The target is a FERM domain-containing protein.

Target sequence: MTRTETLRVQRYLREKFGNEDFNVKERRPSDGTAEVLLDDEFIGVVYRDEDDGEVSFAFHMTILDMDLPSTS

Starting antibody Fv, with heavy and light chains each numbered sequentially: VH: EVQLVESGGGLVQPGGSLRLSCVASGFTLRLDYMNWVRQAPGKGLEWLSYIRKSESHIYYADSVKGRFTISRDNAKNSMYLQMNSLRAEDTAVYYCVRISRRYLYNLNDPDLISWGQGTLVTVSS VL: DIVMTQSPLSLPVTPGEPASISCRSSQSLLLGDINLLDWYLQKPGQSPQLLIYLASNRFSGVPDRFSGSGSGTDFTLKISRVEAEDVGVYYCMQLKKYLTFGQGTRLEIK

The two are predicted to dock like this:
């Protein structure tokens, strides 16, 4: 992902969730992904997809059973 | 560079207690999946316990539940395993294991999963 | 608990020949489109080291003679040409619900 795309996705997430602690960081070397952090915690990845000249971005946040609070 | 160093192993009598330490460098221990895994002599690997983020994210295998307690000290970037009511079958090499949250996203990083060198615990009369 | 079953448990191999190790889980390891299964090699006297993650992805620095395949409940690790340095015990591990290891497959040169 380019730096411009990264900053635009960051602004979208901050506005969408009302939270300025979202940070979107490009990867080096560039591989079509960007890391999403919330208050320094890595929470997921934005994937850039391009199909027939149309560009889209998918934010994936995987939640494992181990990420859920324990019941006891 | 990510490093994990276990310590605190040794010889202890049945019914005794021992505390293991895992000191981490190169990452923030609180934010990743941190585990204790053991291997009895000549045997396979057995997961024991997991901690991440807060005390509400602590889990134990049935074999050690009630006897072992995982904890951490964020200021020291360290994880601990308090082992009580030790039995002969607890004799093993104990490993601390870090799994990076980046692992789930197929990000080919050199430090996705890290194991310490292990510390030997021997429970014997 | 998710039970992981490996076969064979002992695998003597002539150098240069292929090897194949099977791992079966008692429940699907899929989370969406990803299979939460790893393969580890424990060389003699060493800590386990990651070979394959998420069923089919080769970890950094792992030779391309190692490959992983399968989905859901049935997984395979293949070594296209076994070398002397490949000796050790191979474990599969699931991380969909806590962590569970297979029993291990001891690979030896015969």
């Amino acid at each position: 992902m380019t730096r411009t795309e990264t900053l635009r996705v960051q602004r979208y997430l901050r506005e969408k969730f009302g939270n300025e602690d979202f940070n979107v960081k490009e990867r080096r070397p560039s591989d079509g992904t960007a890391e999403v952090l919330l208050d320094d915690e890595f929470i997921g990845v934005v994937y850039r997809d391009e199909d027939d000249g149309e560009v889209s971005f998918a934010f994936h946040m995987t939640i494992l059973d181990m990420d859920l609070p324990s019941t006891s | 560079e990510v490093q994990l160093v276990e310590s605190g192993g040794g010889l202890v009598q049945p019914g005794g207690s021992l505390r293991l330490s895992c000191v981490a460098s190169g990452f923030t221990l609180r934010l990743d999946y941190m585990n204790w895994v053991r291997q009895a002599p000549g045997k396979g690997l057995e997961w024991l316990s997991y901690i991440r983020k807060s005390e509400s994210h602590i889990y134990y295998a049935d074999s050690v539940k009630g006897r072992f307690t995982i904890s951490r000290d964020n200021a020291k970037n360290s994880m601990y395993l308090q082992m009580n009511s030790l039995r002969a079958e607890d004799t093993a090499v104990y490993y601390c294991v870090r799994i990076s949250r980046r692992y789930l996203y197929n990000l080919n990083d050199p430090d996705l999963i890290s194991w310490g060198q292990g510390t030997l615990v021997t429970v014997s009369s | 608990d998710i039970v992981m079953t490996q076969s064979p448990l002992s695998l003597p191999v002539t150098p240069g020949e292929p090897a194949s190790i099977s791992c079966r889980s008692s429940q699907s390891l899929l989370l969406g489109d990803i299979n939460l299964l790893d393969w580890y090699l424990q060389k003699p006297g060493q800590s386990p080291q990651l070979l394959i993650y998420l069923a089919s992805n080769r970890f950094s620095g792992v030779p391309d003679r190692f490959s992983g395949s399968g989905s859901g409940t049935d997984f395979t690790l293949k070594i296209s040409r076994v070398e002397a340095e490949d000796v050790g015990v191979y474990y599969c591990m699931q991380l969909k619900k806590y962590l569970t290891f297979g029993q291990g497959t001891r690979l030896e040169i015969k």

All structures and outcomes reported here come from computation, and none reflects a measured affinity.

## Variant 1

With heavy R102K and L107K in place, both in CDR-H3, the binder is predicted to match its parent, the starting design. Lys102 keeps the salt bridge to target Glu35 and the contact with target Phe42, so either basic side chain seems to serve here. Lys107 only grazes target Arg27, against which Leu107 rests. Heavy Tyr105 gains hydrogen bonds to target Arg27 and Thr62, while heavy Arg101 loses its packing with Phe42. The parent is retained.

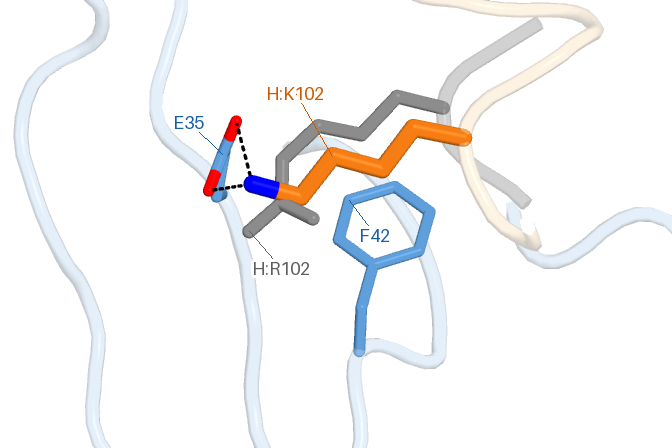
Heavy R102K beside target Glu35 and Phe42, with the old side chain in gray, the new one in orange and target residues in blue. Dashes in these pictures mark polar contacts in a single prediction; the description keeps to bonds found in a majority of the models.

## Variant 2

The predicted outcome of heavy Y33H and H57W is no real change in binding. In CDR-H1, His33 preserves the hydrogen bond to target Asp67 but gives up the tyrosine's packing against Leu64 and Asp67. In CDR-H2, Trp57 keeps the histidine's contacts with target Asp67 and Pro69 and also reaches Leu68. The larger ring at one site may offset the smaller ring at the other. Neither mutation is kept.

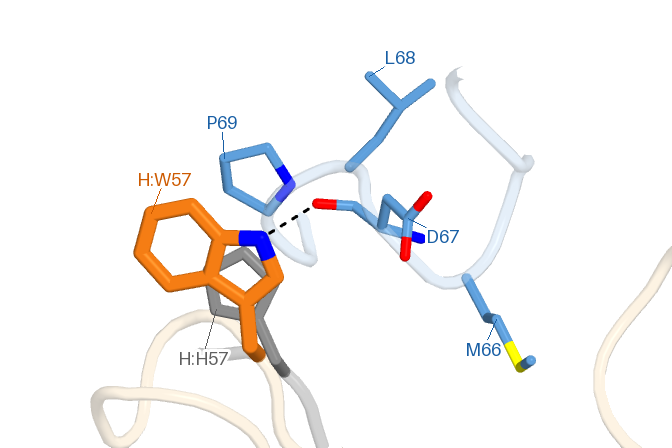
Heavy H57W with target Met66, Asp67, Leu68 and Pro69.

## Variant 3

Combining heavy S100D and L107Y with light L99I gives a gain in predicted affinity. Tyr107 lies against target Glu35 as well as Arg27, whereas leucine reaches only Arg27. Heavy position 100 has no stable target contact in either form, and light position 99, in CDR-L3, still only brushes target Met66. The broader aromatic surface at 107 is a plausible source of the gain, though it is not tested alone. All three mutations carry forward into the new parent.

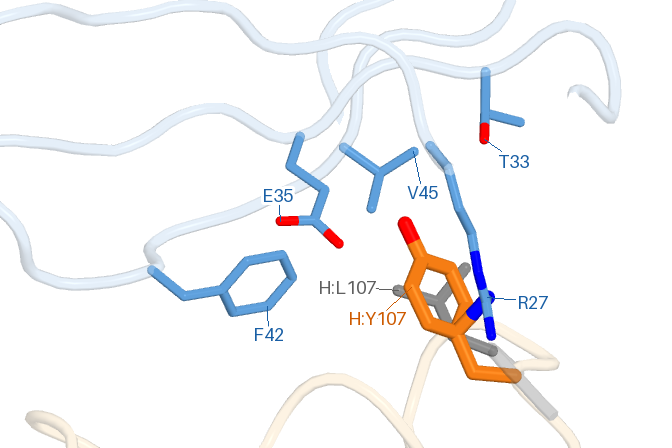
Heavy L107Y with target Arg27, Thr33, Glu35, Phe42 and Val45.

## Variant 4

Compared with the parent, the variant bearing heavy Y105A and light L36I is predicted to bind much more weakly. Heavy Tyr105 covers target Phe42, Gly44, Val45, His60 and Thr62, and hydrogen-bonds to Thr62. Alanine retains only the Val45 contact. Light Ile36, in CDR-L1, meets target Leu64 just as leucine does, so the loss probably stems from removing a ring that both fills this largely nonpolar patch and carries a polar tip. The parent stands.

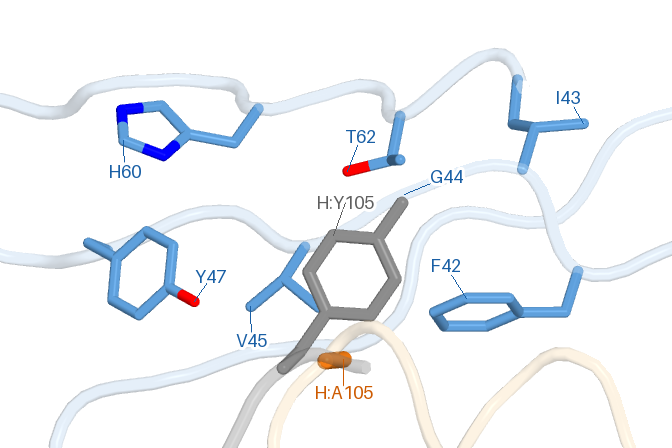
Heavy Y105A with target Phe42, Gly44, Val45, His60 and Thr62.

## Variant 5

In the heavy L31H, R101A and Y107P variant, predicted recognition of the target is far poorer. In the parent, Leu31 rests against target Asp40 and Glu41, and Tyr107 against Arg27 and Glu35. Arg101 touches target Leu64, hydrogen-bonds to the Thr62 backbone and pairs with Asp67. The variant cannot be placed reliably on the target, so its contacts do not reveal which mutation is responsible. All three are discarded.

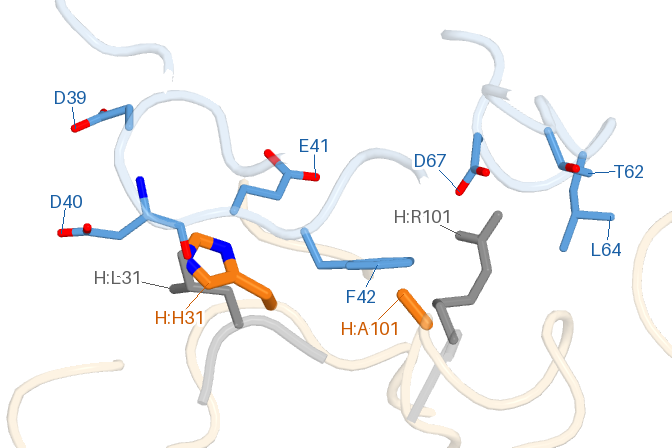
Heavy L31H and R101A with target Asp40, Glu41, Thr62, Leu64 and Asp67.

## Variant 6

With heavy R101P and light Y98G in place, the binder outperforms the parent in the prediction. Pro101 gives up the arginine's contacts, including the salt bridge to target Asp67, and sits against target Phe42 instead. Light Gly98 lies at the fringe of target Asp65 and Met66, much as the tyrosine only skims Met66. Heavy Tyr33 regains packing with target Leu64, and heavy Tyr59 meets Ser70.

The salt bridge from 101 thus appears dispensable. Proline may help by offering a nonpolar ring to Phe42 or by stiffening CDR-H3, but its effect cannot be separated from that of the glycine. Both mutations enter the parent.

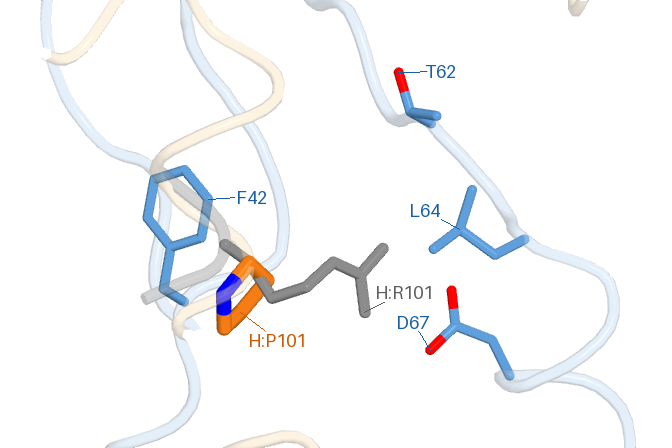
Heavy R101P with target Phe42, Thr62, Leu64 and Asp67.

## Variant 7

The computed outcome of heavy R52K and L104Y is a large loss of binding. Lys52, in CDR-H2, still forms salt bridges with target Glu41 and Asp67, and Tyr104 still contacts target Leu64. Nearby, heavy Tyr33 loses its packing with Leu64 and heavy Lys53 its packing with Glu41. These modest changes do not explain so large a drop. Arginine's broader charged group may span the acidic residues better, or tyrosine may be too bulky at 104. The parent is unchanged.

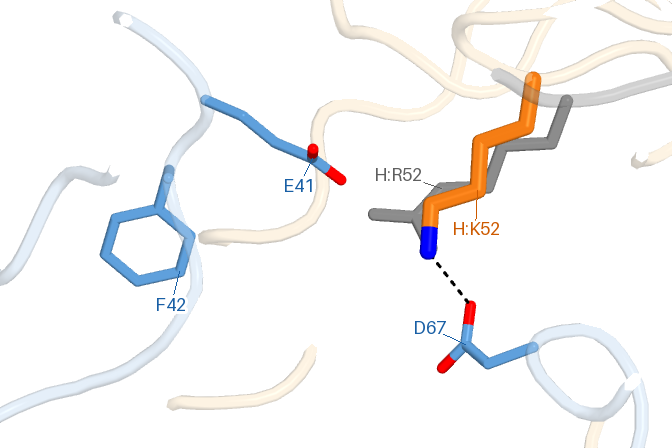
Heavy R52K with target Glu41, Phe42 and Asp67.

## Variant 8

Heavy R102I, L104W and Y107S together give a large loss in predicted affinity. Ile102 touches target Arg27, Glu35, Phe42 and Val45 but cannot form the arginine's salt bridge to Glu35. Trp104 reaches target Thr62 in addition to Leu64, and Ser107 replaces packing against Arg27 with a hydrogen bond.

The binder also shifts on the target: heavy Arg30 takes over Glu35, and heavy Tyr33 leaves Met66 and Asp67 for Phe42. The new contacts apparently fail to compensate for the displaced arrangement, and the mutations are dropped.

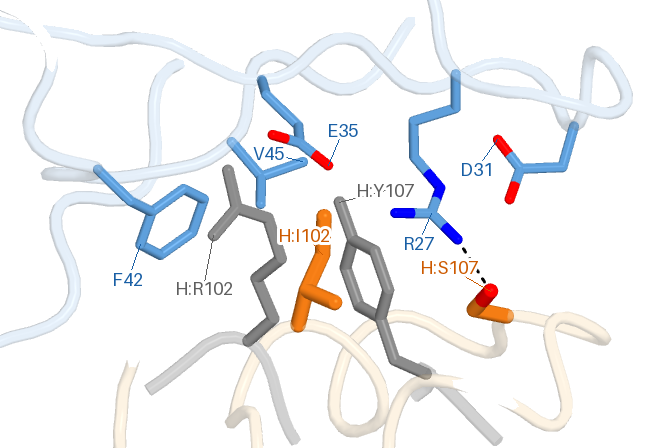
Heavy R102I and Y107S with target Arg27, Glu35, Phe42 and Val45.

## Variant 9

Set against the parent, the heavy R30K, Y50R and R102K variant is expected to bind more weakly. Position 30 remains marginal to target Asp40, and Lys102 keeps the Glu35 salt bridge and the Phe42 contact. Arg50, in CDR-H2, holds on to target Met66 and adds a salt bridge to Asp67. However, heavy Tyr33 loses its hydrogen bond to Asp67 and its packing with Leu64 and Met66, bonding to Glu41 instead.

Since R102K is tolerated in variant 1, Arg50 is the likelier cause, perhaps by competing with Tyr33 for Asp67. The parent is retained.

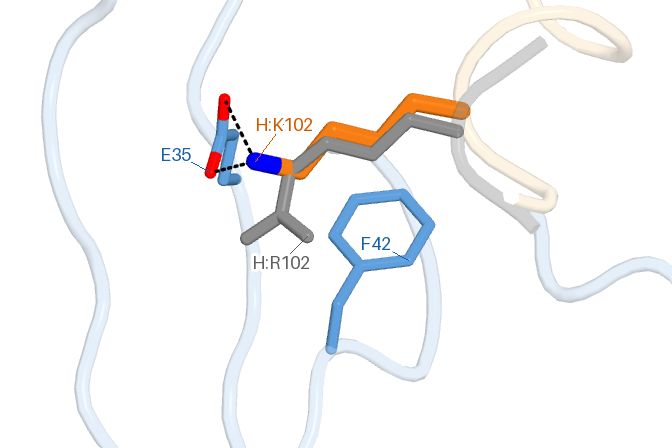
Heavy R102K with target Glu35 and Phe42.

## Variant 10

In the variant with heavy Y107K and light L36T, modelled recognition of the target is poorer. Lys107 stays against target Arg27 and adds a salt bridge to Glu35. The smaller, more polar light Thr36 no longer holds target Leu64, although light Leu95 now touches that residue and light Leu31 meets Thr62. Losing the leucine, the aromatic ring or both seems to outweigh the added charge pair. Neither mutation is kept.

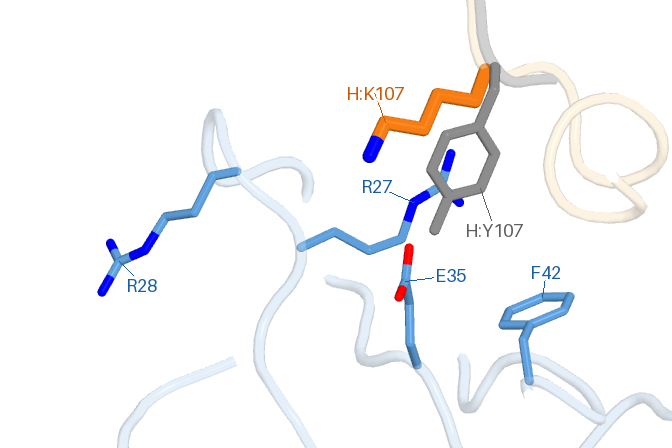
Heavy Y107K with target Arg27, Arg28, Glu35 and Phe42.

## Variant 11

With heavy Y50L and light K97R in place, the binder is computed to match the parent. Leu50 preserves the contact with target Met66, which heavy Tyr59 now also touches. Light position 97 remains peripheral to target Asp65. The flexible, nonpolar methionine appears to accept an aliphatic partner as readily as an aromatic one. The parent stays the same.

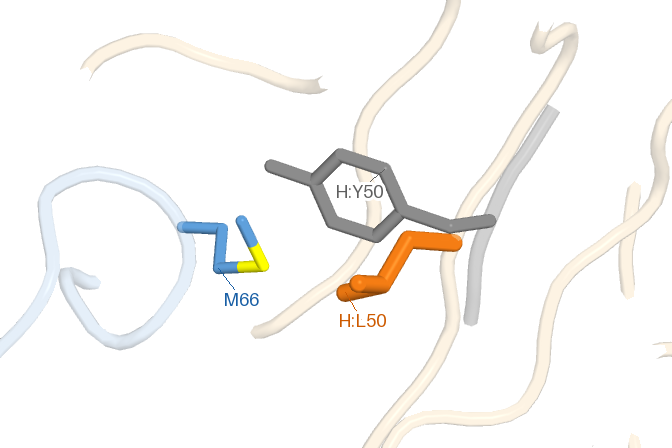
Heavy Y50L beside target Met66.

## Variant 12

The predicted outcome of heavy P101N, Y105T and Y107W is a large loss of binding. Asn101 trades packing against target Phe42 for a hydrogen bond to Asp67, and Trp107 keeps the Arg27 contact. Thr105 still touches target Phe42 and Val45 and hydrogen-bonds to Arg27, but loses Gly44 and all interaction with Thr62. Heavy Tyr33 also loses contacts with target Leu64, Met66 and Asp67. Together with variant 4, this suggests that a small side chain cannot replace Tyr105, although neither variant isolates that change. The mutations are discarded.

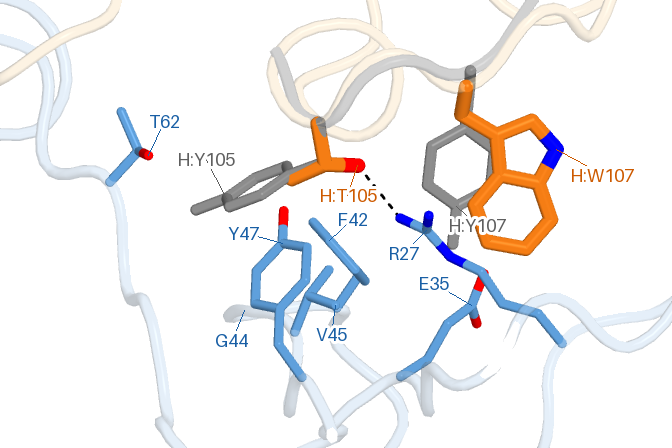
Heavy Y105T and Y107W with target Arg27, Phe42, Gly44, Val45 and Thr62.

## Variant 13

Heavy K53S and I58T, both in CDR-H2, give a gain in predicted affinity. Ser53 gives up the lysine's salt bridge and packing with target Glu41 and now only grazes it. Position 58 has no lasting target contact before or after, and heavy Tyr59 loses target Ser70. The contacts do not account for the gain, though Lys53 may be redundant because heavy Arg52 already pairs with Glu41. Both mutations carry forward.

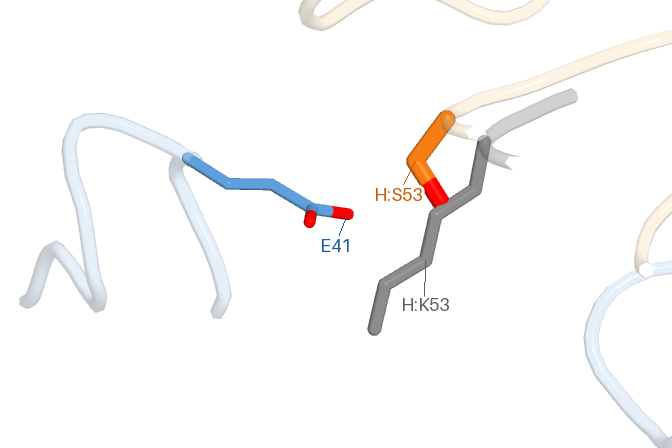
Heavy K53S beside target Glu41.

## Variant 14

Relative to the parent, the variant with heavy R52Y, heavy Y107Q and light L31A is predicted to bind far more weakly. Tyr52 is uncharged and forfeits the salt bridges to target Glu41 and Asp67. In this parent, Tyr107 lies against target Arg27 and Val45 and hydrogen-bonds to Thr33, whereas Gln107 offers only a hydrogen bond to the Arg28 backbone. Light Ala31 loses the leucine's faint contact with target Thr62, Ile63 and Leu64. The heavy mutations remove the most substantial interactions and probably dominate. The parent stands.

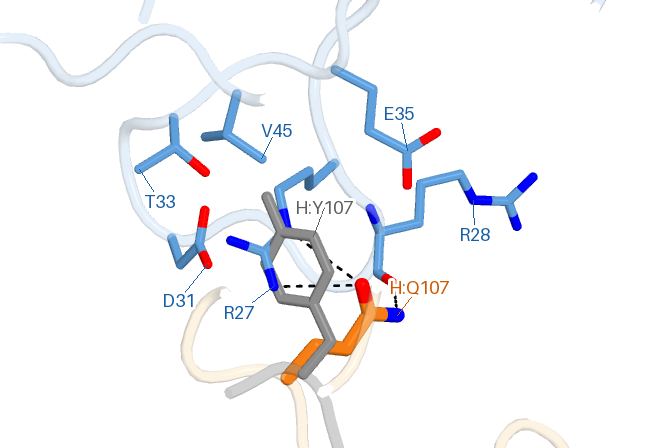
Heavy Y107Q with target Arg27, Arg28, Thr33 and Val45.

## Variant 15

In the heavy H57N and Y107F variant, predicted recognition of the target is essentially intact. Position 57 only brushes target Asp67 with either side chain. Phe107 keeps the packing against target Arg27 and Val45 without the hydrogen bond to Thr33, suggesting that the ring matters more than the hydroxyl. Heavy Tyr33 exchanges its Asp67 contacts for a hydrogen bond to the target Phe42 backbone at no evident net cost. The parent is retained.

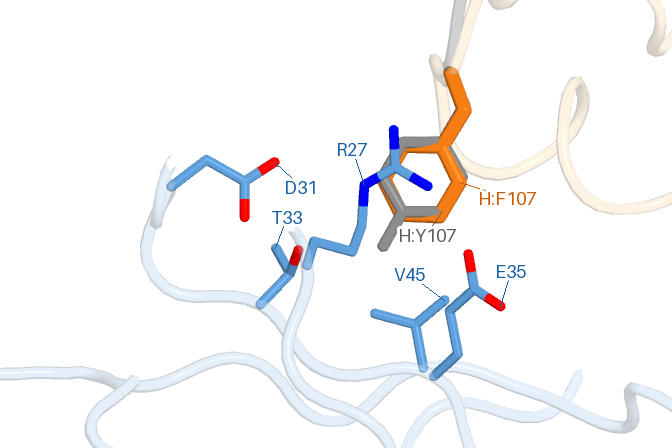
Heavy Y107F with target Arg27, Thr33 and Val45.

## Final design and target preferences

The best design is variant 13, which carries heavy K53S, I58T, S100D, R101P and L107Y with light Y98G and L99I. It is predicted to bind far better than the starting design, and its interface is modelled with confidence.

Final sequence: VH: EVQLVESGGGLVQPGGSLRLSCVASGFTLRLDYMNWVRQAPGKGLEWLSYIRSSESHTYYADSVKGRFTISRDNAKNSMYLQMNSLRAEDTAVYYCVRIDPRYLYNYNDPDLISWGQGTLVTVSS VL: DIVMTQSPLSLPVTPGEPASISCRSSQSLLLGDINLLDWYLQKPGQSPQLLIYLASNRFSGVPDRFSGSGSGTDFTLKISRVEAEDVGVYYCMQLKKGITFGQGTRLEIK

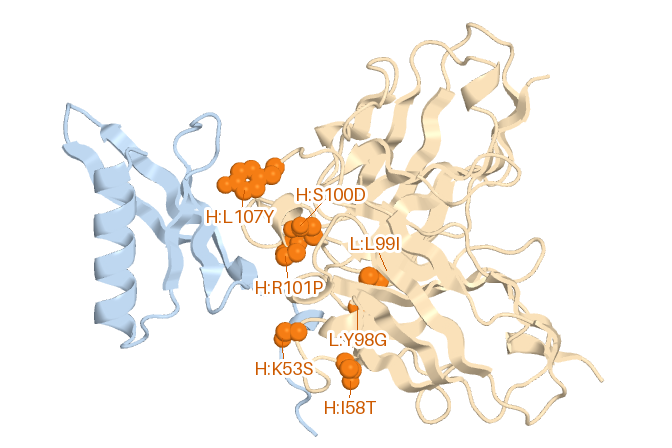
The final complex, with the target in pale blue, the binder in pale orange and side chains that differ from the start as orange spheres.

The predictions favor a CDR-H3 that covers the target's strand surface with rings. Heavy Tyr105 spans target Phe42, Gly44, Val45, His60 and Thr62, and heavy Pro101 adds to the cover of Phe42. Tyrosine or phenylalanine suits heavy 107, against target Arg27 and Val45. Around target Leu64 and Met66, the preference is for moderately sized nonpolar groups: leucine at heavy 104 and light 36, and tyrosine or leucine at heavy 50. Heavy Tyr33 links Leu64 to Asp67.

Charge is favored at particular sites: arginine at heavy 52 for target Glu41 and Asp67, and arginine or lysine at heavy 102 for target Glu35. Heavy Asp109 pairs with target Arg27 but is never varied.

Because mutations are tested in groups, the cautions are inferences. The predictions argue against shrinking heavy 105, enlarging heavy 104, replacing heavy Arg52 or making light 36 small and polar. They also do not reward salt bridges as such: variants that add them at heavy 50 or 107 fare worse, while those that improve include ones giving them up at heavy 53 and 101.